Side-chain swaps in a minibinder against a bacterial UPF0102 protein

The starting design is an 88-residue minibinder directed at the bacterial UPF0102 protein A2Z18_04370. All structures and binding outcomes here are computed, with no measurements behind them.

Target sequence: MAAASELGKRGYRIIGSNYRCRSGEIDLIARDGDTLVFVEVRCKRTADYGTPAESITQAKQQKLAATAQHYLIEHGLEDVDCRFDVAEVSPANGGLAVHVIRDAFSV

Starting design: MSQKEKIKELAKEVRKKFGQDLAVFLRDPDKKSKEMKFLNLSSKGKISEKTIEKLKKYKENISVAMDPSVSEEDKKEIVEEIKKILNQ

Co-folded model of the target and the binder:
């Protein structure tokens, strides 16, 4: 996947994908150093880099946080640093461009 | 009871009432980063003095992200109970 490839280039280690529970789903789960990163991957109709309009809604943020909590508990993680990133995928030059929004939101 | 023991008792009540383990996300309001600390406060989690210190340090920025079947009012009540324990 283009998003996973781009995150790998940025030094993330992908440790899971398409995690699902009753609270929702998370597209990618990665390590960035000692920080556990939950990544929402979304498609963008235009390659408009750096626009502030890419914010995740509060409702979606709450679902992502609940799902992340299920993941953390299921995997026996007791005390970890974590964050939420967004990877925006858009068309570009016969392929895909990925824009990573680090620290997209907190709960 | 100690603050640790009171948190463990709260986790048992949460598990009994909602069928879910108690865990929290903490955020430092003074940092620009939106990075959070995850703490498992469930009865099988290991609650230490470090755990209590982190809860106290970030007590005004505690979030519980439970299953959507739990109302926002109930989530807020759980956070307020944690704060009450920490202020003892």

The binder's second strand pairs with the target through backbone hydrogen bonds from Met36, Phe38 and Asn40 to target Cys82, Val80 and Glu78. Phe25, on the first strand, lies between a target helix and target Cys82 and Val107, while binder loops reach the target's C-terminal tail and its Arg22 loop. Residues are the binder's unless marked as the target's. Each design is compared with the parent sequence, the best found so far.

Design 1. Ala23Leu replaces a first-strand alanine that rests on target Gln69. In this variant, the predicted bond with the target is weaker than in the parent sequence. Leucine reaches target Ile73 instead, and Phe25 and Phe38 each lose some contact with the target helix, suggesting that the added bulk disturbs their seating.

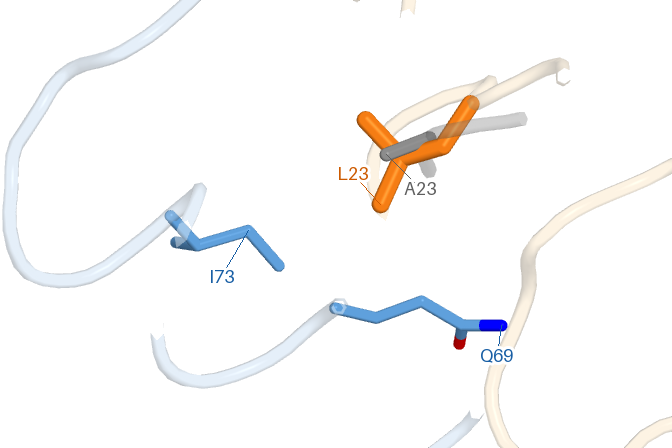
Ala23Leu beside target Gln69 and Ile73, with the old side chain gray, the new one orange and target residues blue. In every panel, a dashed line is a polar contact in that particular model; a bond that most other predictions lack is treated as absent in the text.

Design 2. Arg27Tyr/Lys37Gly/Lys54Ala changes an arginine that grazes target Ser106 and lysines that form salt bridges with target Asp81 and Asp79, respectively. It would seem that these swaps leave predicted affinity far lower. Tyr27 still only grazes the target, and both salt bridges vanish. Lost charge pairing and a glycine-loosened strand are plausible causes, though no swap is isolated.

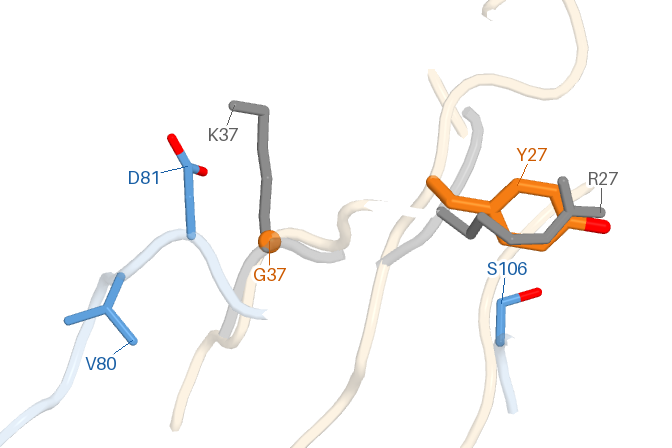
Lys37Gly and Arg27Tyr with target Val80, Asp81 and Ser106.

Design 3. Met36Leu alters a second-strand residue lying against target Cys82, Phe84, Ser106 and Val107. The variant is predicted to bind about as well as the parent sequence, which stays in place. Leucine keeps the backbone bond to target Cys82 and the packing on target Phe84 and Val107, so either hydrophobic side chain appears to serve.

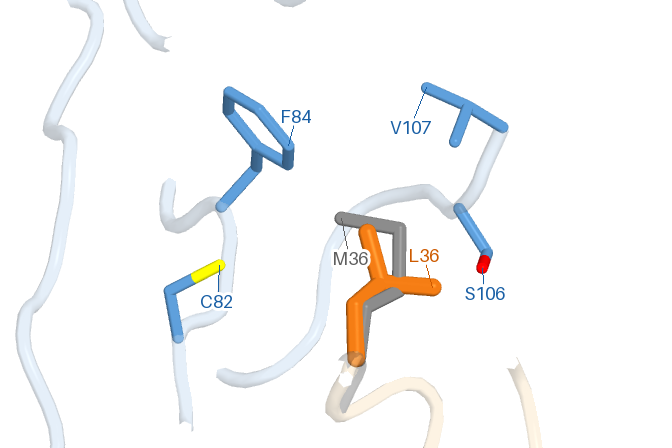
Met36Leu among target Cys82, Phe84, Ser106 and Val107.

Design 4. Ser33Ala removes a loop hydroxyl that hydrogen-bonds to target Asp103. The modelled bond with the target is much weaker than in the parent sequence. The variant has no reliable placement, so its contacts cannot be read; the hydroxyl may help anchor or shape this loop.

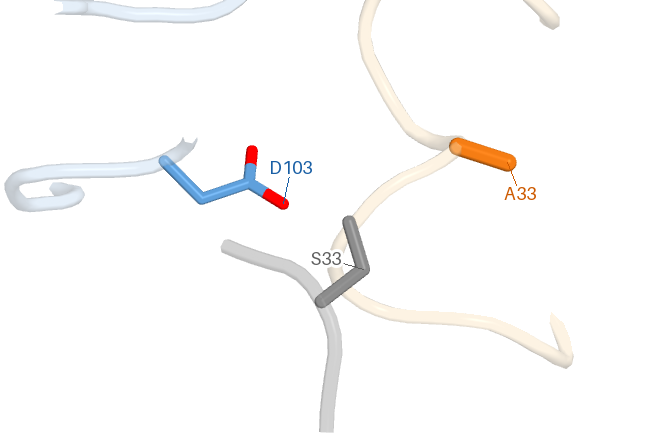
Ser33Ala near target Asp103, with the variant overlaid on the parent's pose.

Design 5. Lys34Ser/Asn40Leu/Val64Gln changes a lysine lying along target Asp103, Phe105 and Ser106, an asparagine paired with target Glu78, and a valine with no lasting target contact. Predicted affinity ends up far lower. The complex cannot be modelled with confidence. Shortening Lys34 could release the target's tail, but the other swaps may be equally responsible.

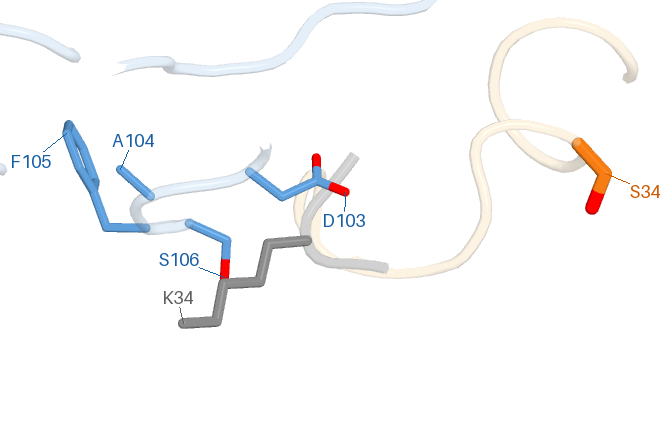
Lys34Ser, overlaid on the parent's pose, beside target Asp103 to Ser106.

Design 6. Lys16Glu reverses a charge on the first helix, away from the interface. The variant is predicted to be neither stronger nor weaker as a binder, and it is not carried forward. Glutamate also stays clear of the target, which probably explains the tolerance.

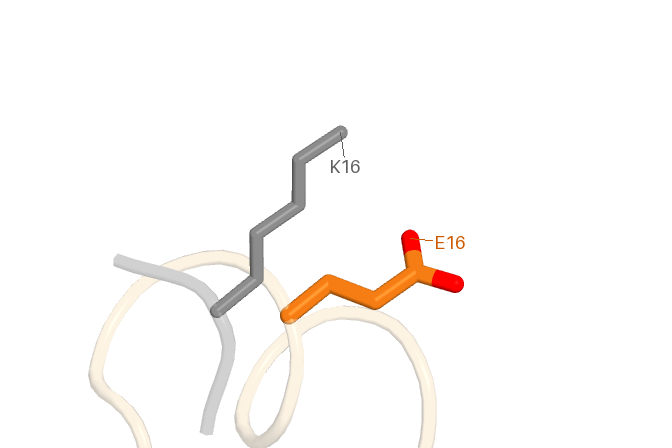
Lys16Glu, with no target residue close enough to draw.

Design 7. Phe25Leu/Glu35Asp/Leu39Ala shortens three side chains. Phe25 touches target Ala65, Gln69, Leu72, Cys82 and Val107; Glu35 contacts target Thr35 and Arg83 and sits near target Asp81; Leu39 rests on target Asp79. The computed bond is much weaker than in the parent sequence. Leu25 and Ala39 hardly reach the target, and Asp35 lies near the like-charged target Asp103. The space vacated by the aromatic ring is a likely, though unisolated, cause.

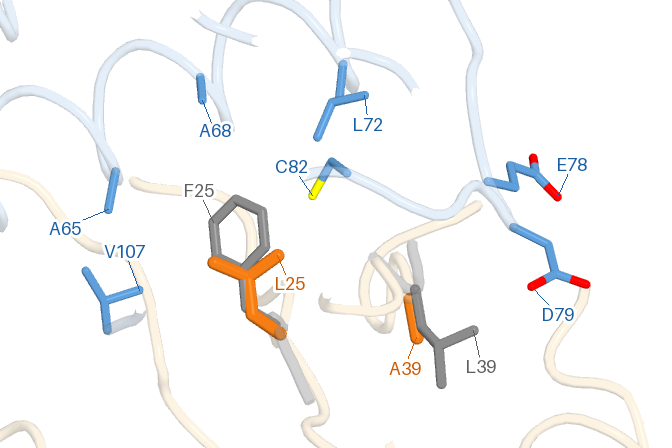
Phe25Leu and Leu39Ala with target residues including Ala65, Leu72, Asp79, Cys82 and Val107.

Design 8. Ala23Thr returns to the alanine beside target Gln69. It would seem to leave predicted affinity where it was, and the parent sequence is retained. Threonine touches target Ile73, as leucine did, so that shift alone cannot explain the earlier loss. Its smaller size may make it easier to accommodate.

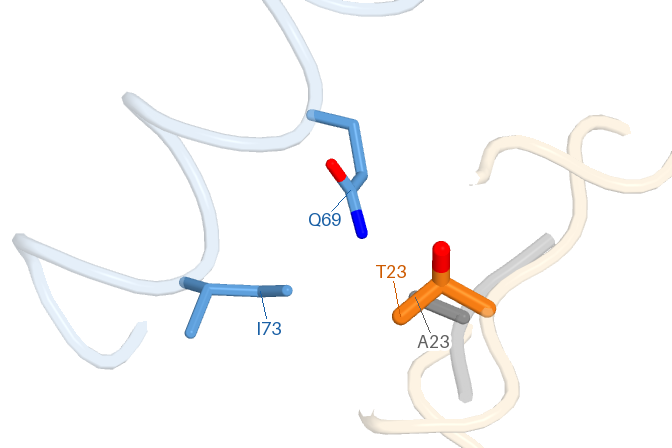
Ala23Thr beside target Gln69 and Ile73.

Design 9. Glu35Arg/Met36Leu/Phe38Leu changes the glutamate near target Asp81, the methionine against target Cys82 and Phe84, and a phenylalanine on target Gln69 and Leu72. The variant is the stronger predicted binder and becomes the parent sequence. Arg35 scarcely touches the target but removes a like-charge pairing. Leu38 settles on target Ala68 and Leu72, Phe25 gains target Phe84, and Asn40 gains a hydrogen bond to the backbone of target Leu77. Since Met36Leu alone was neutral, charge relief, repacking around Leu38 or both may account for the gain.

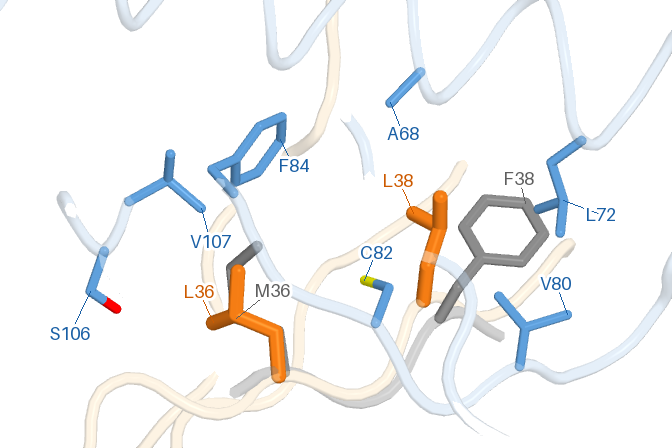
Phe38Leu and Met36Leu with target residues including Ala68, Leu72, Cys82 and Phe84.

Design 10. Leu36Gln/Leu38Ala/Lys46Met replaces both of those leucines, which cover target Phe84 and Leu72, and a loop lysine that now only brushes target Glu78. The modelled bond is far weaker than in the parent sequence. Backbone pairing at positions 36 and 38 survives, but Gln36 leaves target Phe84 for the tail, Ala38 loses its packing and Met46 makes no lasting contact. Strand pairing seems insufficient without hydrophobic cover.

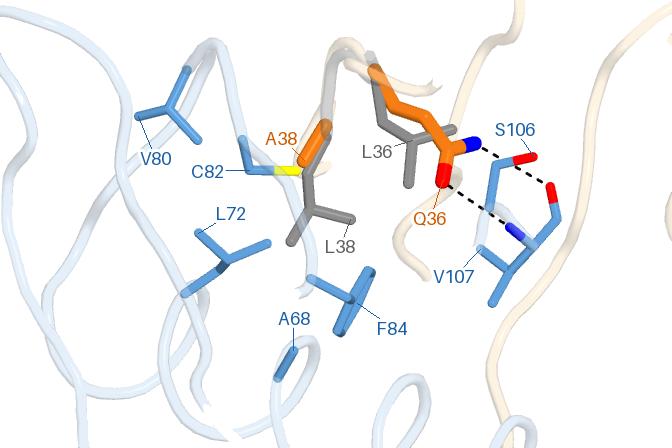
Leu36Gln and Leu38Ala with target residues including Leu72, Cys82, Phe84 and Val107.

Design 11. Ala23Arg/Arg27Tyr/Ala65Asn enlarges two alanines that rest on target Gln69 and replaces the arginine skimming the target's tail. These swaps appear to leave predicted affinity much lower. No dependable pose emerges. Crowding against the target helix would fit the leucine result at position 23, but remains a guess.

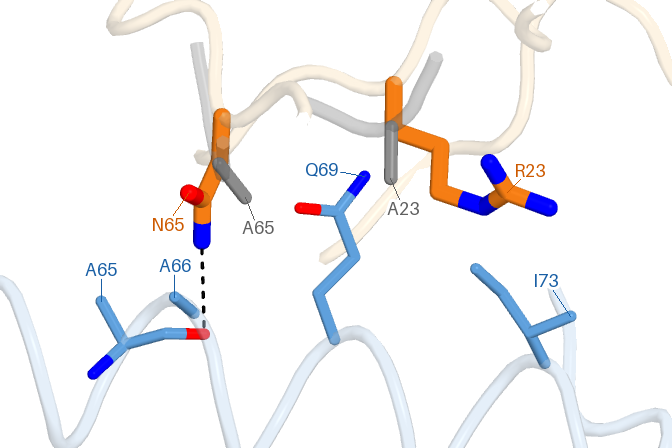
Ala65Asn and Ala23Arg near target Ala65, Ala66, Gln69 and Ile73.

Design 12. Asp21Leu/Arg35Lys/Pro68Met changes three loop residues. Asp21 touches target Ile73 and bonds through its backbone to target Gln69, Arg35 is marginal to the interface, and Pro68 rests on target Gln62. The variant is the weaker predicted binder. Leu21 keeps the same contacts, Lys35 and Met68 barely reach the target, and Asn40 loses its bond to target Leu77. Removing proline may loosen the loop, but the contacts do not single out a cause.

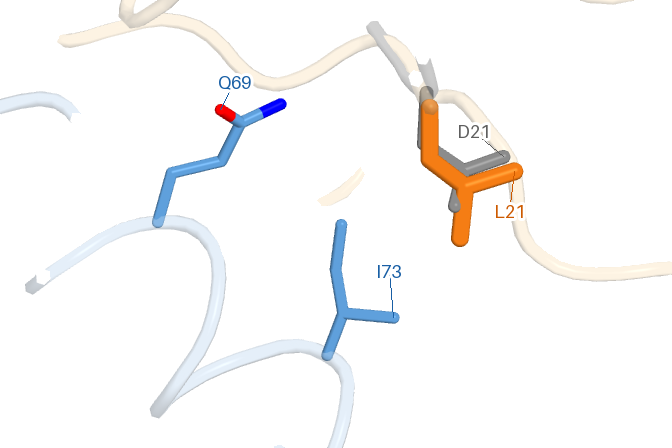
Asp21Leu beside target Gln69 and Ile73.

Design 13. Ala65Pro alters a loop residue that touches target Gln69 and hydrogen-bonds to it through the backbone. The predicted bond with the target is stronger, and this variant becomes the parent sequence. Proline gives up that hydrogen bond but packs against target Ala65 and Gln69, while Gly19 and Gln20 gain hydrogen bonds to target Arg22 and Gln69, respectively. The ring probably stiffens the loop and fits closely against the target helix.

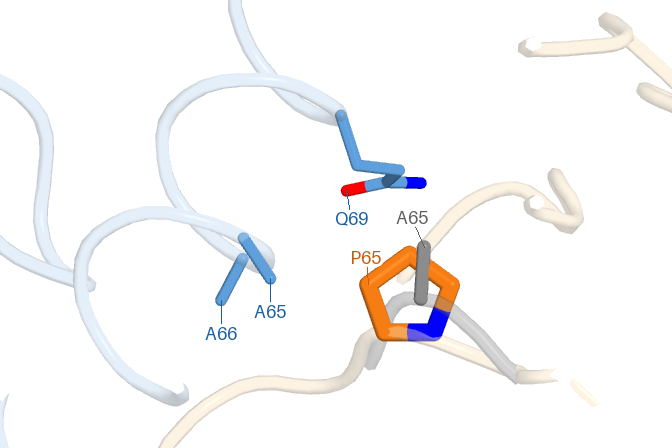
Ala65Pro against target Ala65, Ala66 and Gln69.

Design 14. Asn40Asp puts a charge on a residue that touches target Leu72 and Glu78 and bonds to the backbones of target Leu77 and Glu78. It would seem to leave predicted affinity lower. Aspartate shifts to target Ile73 and loses the bond to target Leu77. Its side chain cannot donate a hydrogen bond as the amide can, and likely suits the acidic target Glu78 and Asp79 poorly.

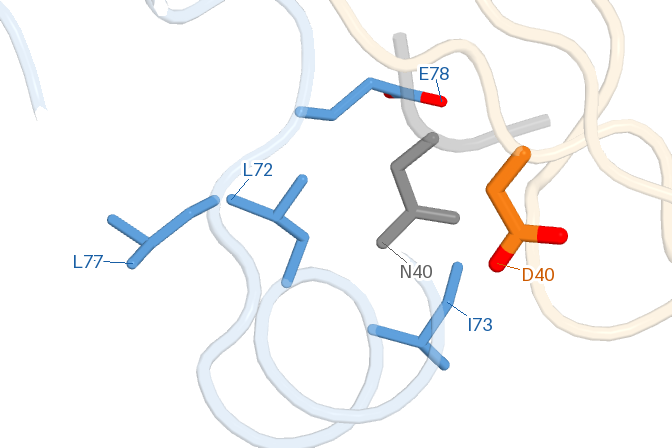
Asn40Asp with target Leu72, Ile73, Leu77 and Glu78.

Design 15. Ser63Lys lengthens a loop residue that now just grazes target Val107. The variant is expected to bind more weakly than the parent sequence. Lysine does pack against target Val107, while Glu72 loses a hydrogen bond to target Gln62. These changes do not clearly explain the result.

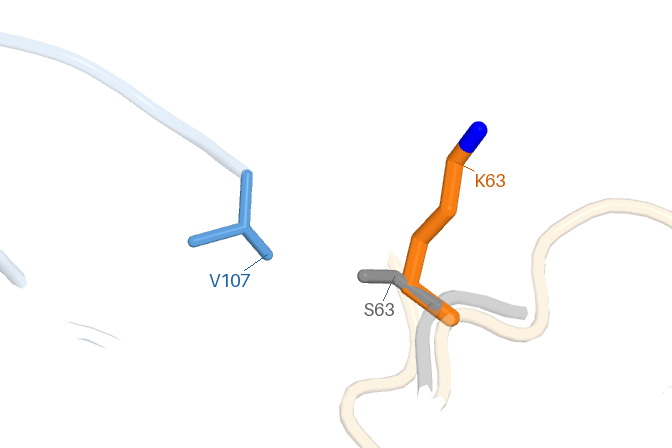
Ser63Lys beside target Val107.

Design 16. Lys83Arg exchanges basic residues on the third helix, where lysine has no regular target contact. The computed bond is about as strong as in the parent sequence, which is kept. Arginine likewise makes no contact, so the interface is presumably undisturbed.

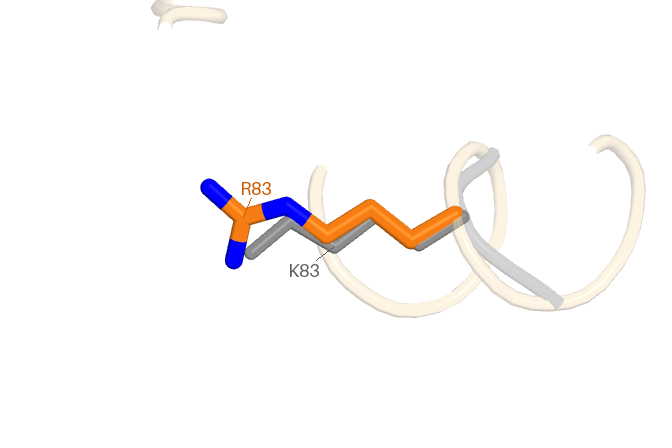
Lys83Arg, with no target residue near enough to show.

Design 17. Asp67Leu replaces a loop aspartate that forms a salt bridge with target Arg22 and hydrogen bonds with target Ser23 and His70. Predicted affinity comes out lower. Leucine still touches target Arg22 and Ser23 but makes none of those polar bonds, suggesting that this patch needs more than packing.

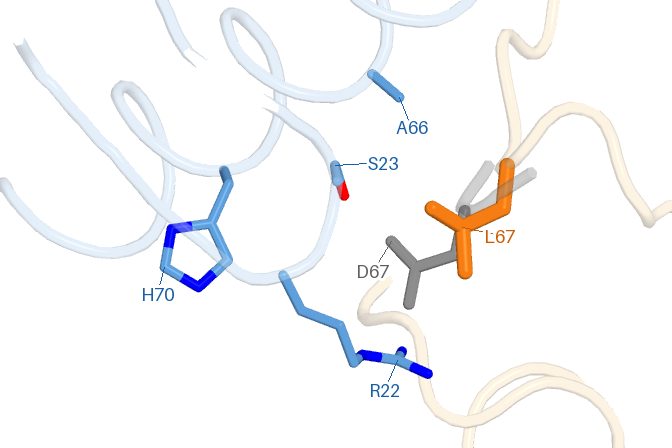
Asp67Leu with target Arg22, Ser23, Ala66 and His70.

The best design overall is design 13, carrying Glu35Arg/Met36Leu/Phe38Leu/Ala65Pro. Its interface is confidently modelled, and it is predicted to bind better than the starting design.

Final design: MSQKEKIKELAKEVRKKFGQDLAVFLRDPDKKSKRLKLLNLSSKGKISEKTIEKLKKYKENISVPMDPSVSEEDKKEIVEEIKKILNQ

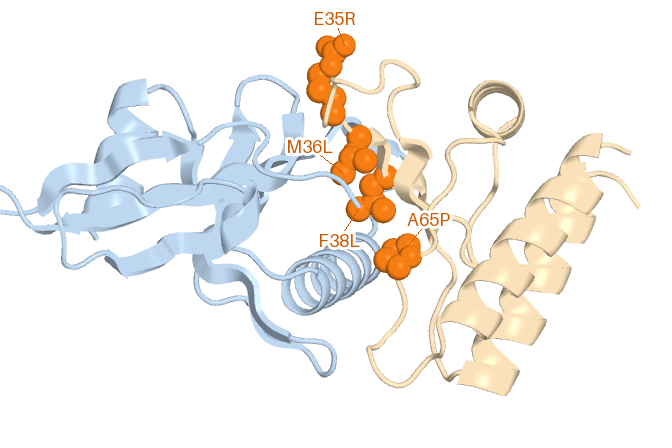
The final complex, with the target pale blue, the binder pale orange and side chains that differ from the start as orange spheres.

The predictions favor a binder strand paired with target Glu78 to Cys82 and backed by hydrophobic side chains: leucine or methionine at 36, leucine at 38 and phenylalanine at 25. They favor Lys37 and Lys54 opposite target Asp81 and Asp79, Lys34 along the tail, and arginine over an acid at 35. Of these preferences, only the tolerance at 36 was tested singly.

Single swaps support a neutral amide at 40, a compact proline at 65 against the target helix, and aspartate at 67 facing target Arg22. They also support serine at 33, although its bond to target Asp103 is not a steady feature of the final model. Position 23 is best kept small, whereas 16 and 83 tolerate the swaps tried. The predictions discourage bulk at 23 or 63, shrinking the central hydrophobic residues, adding negative charge beside the target's acidic strand, and trading polar bonds for packing alone.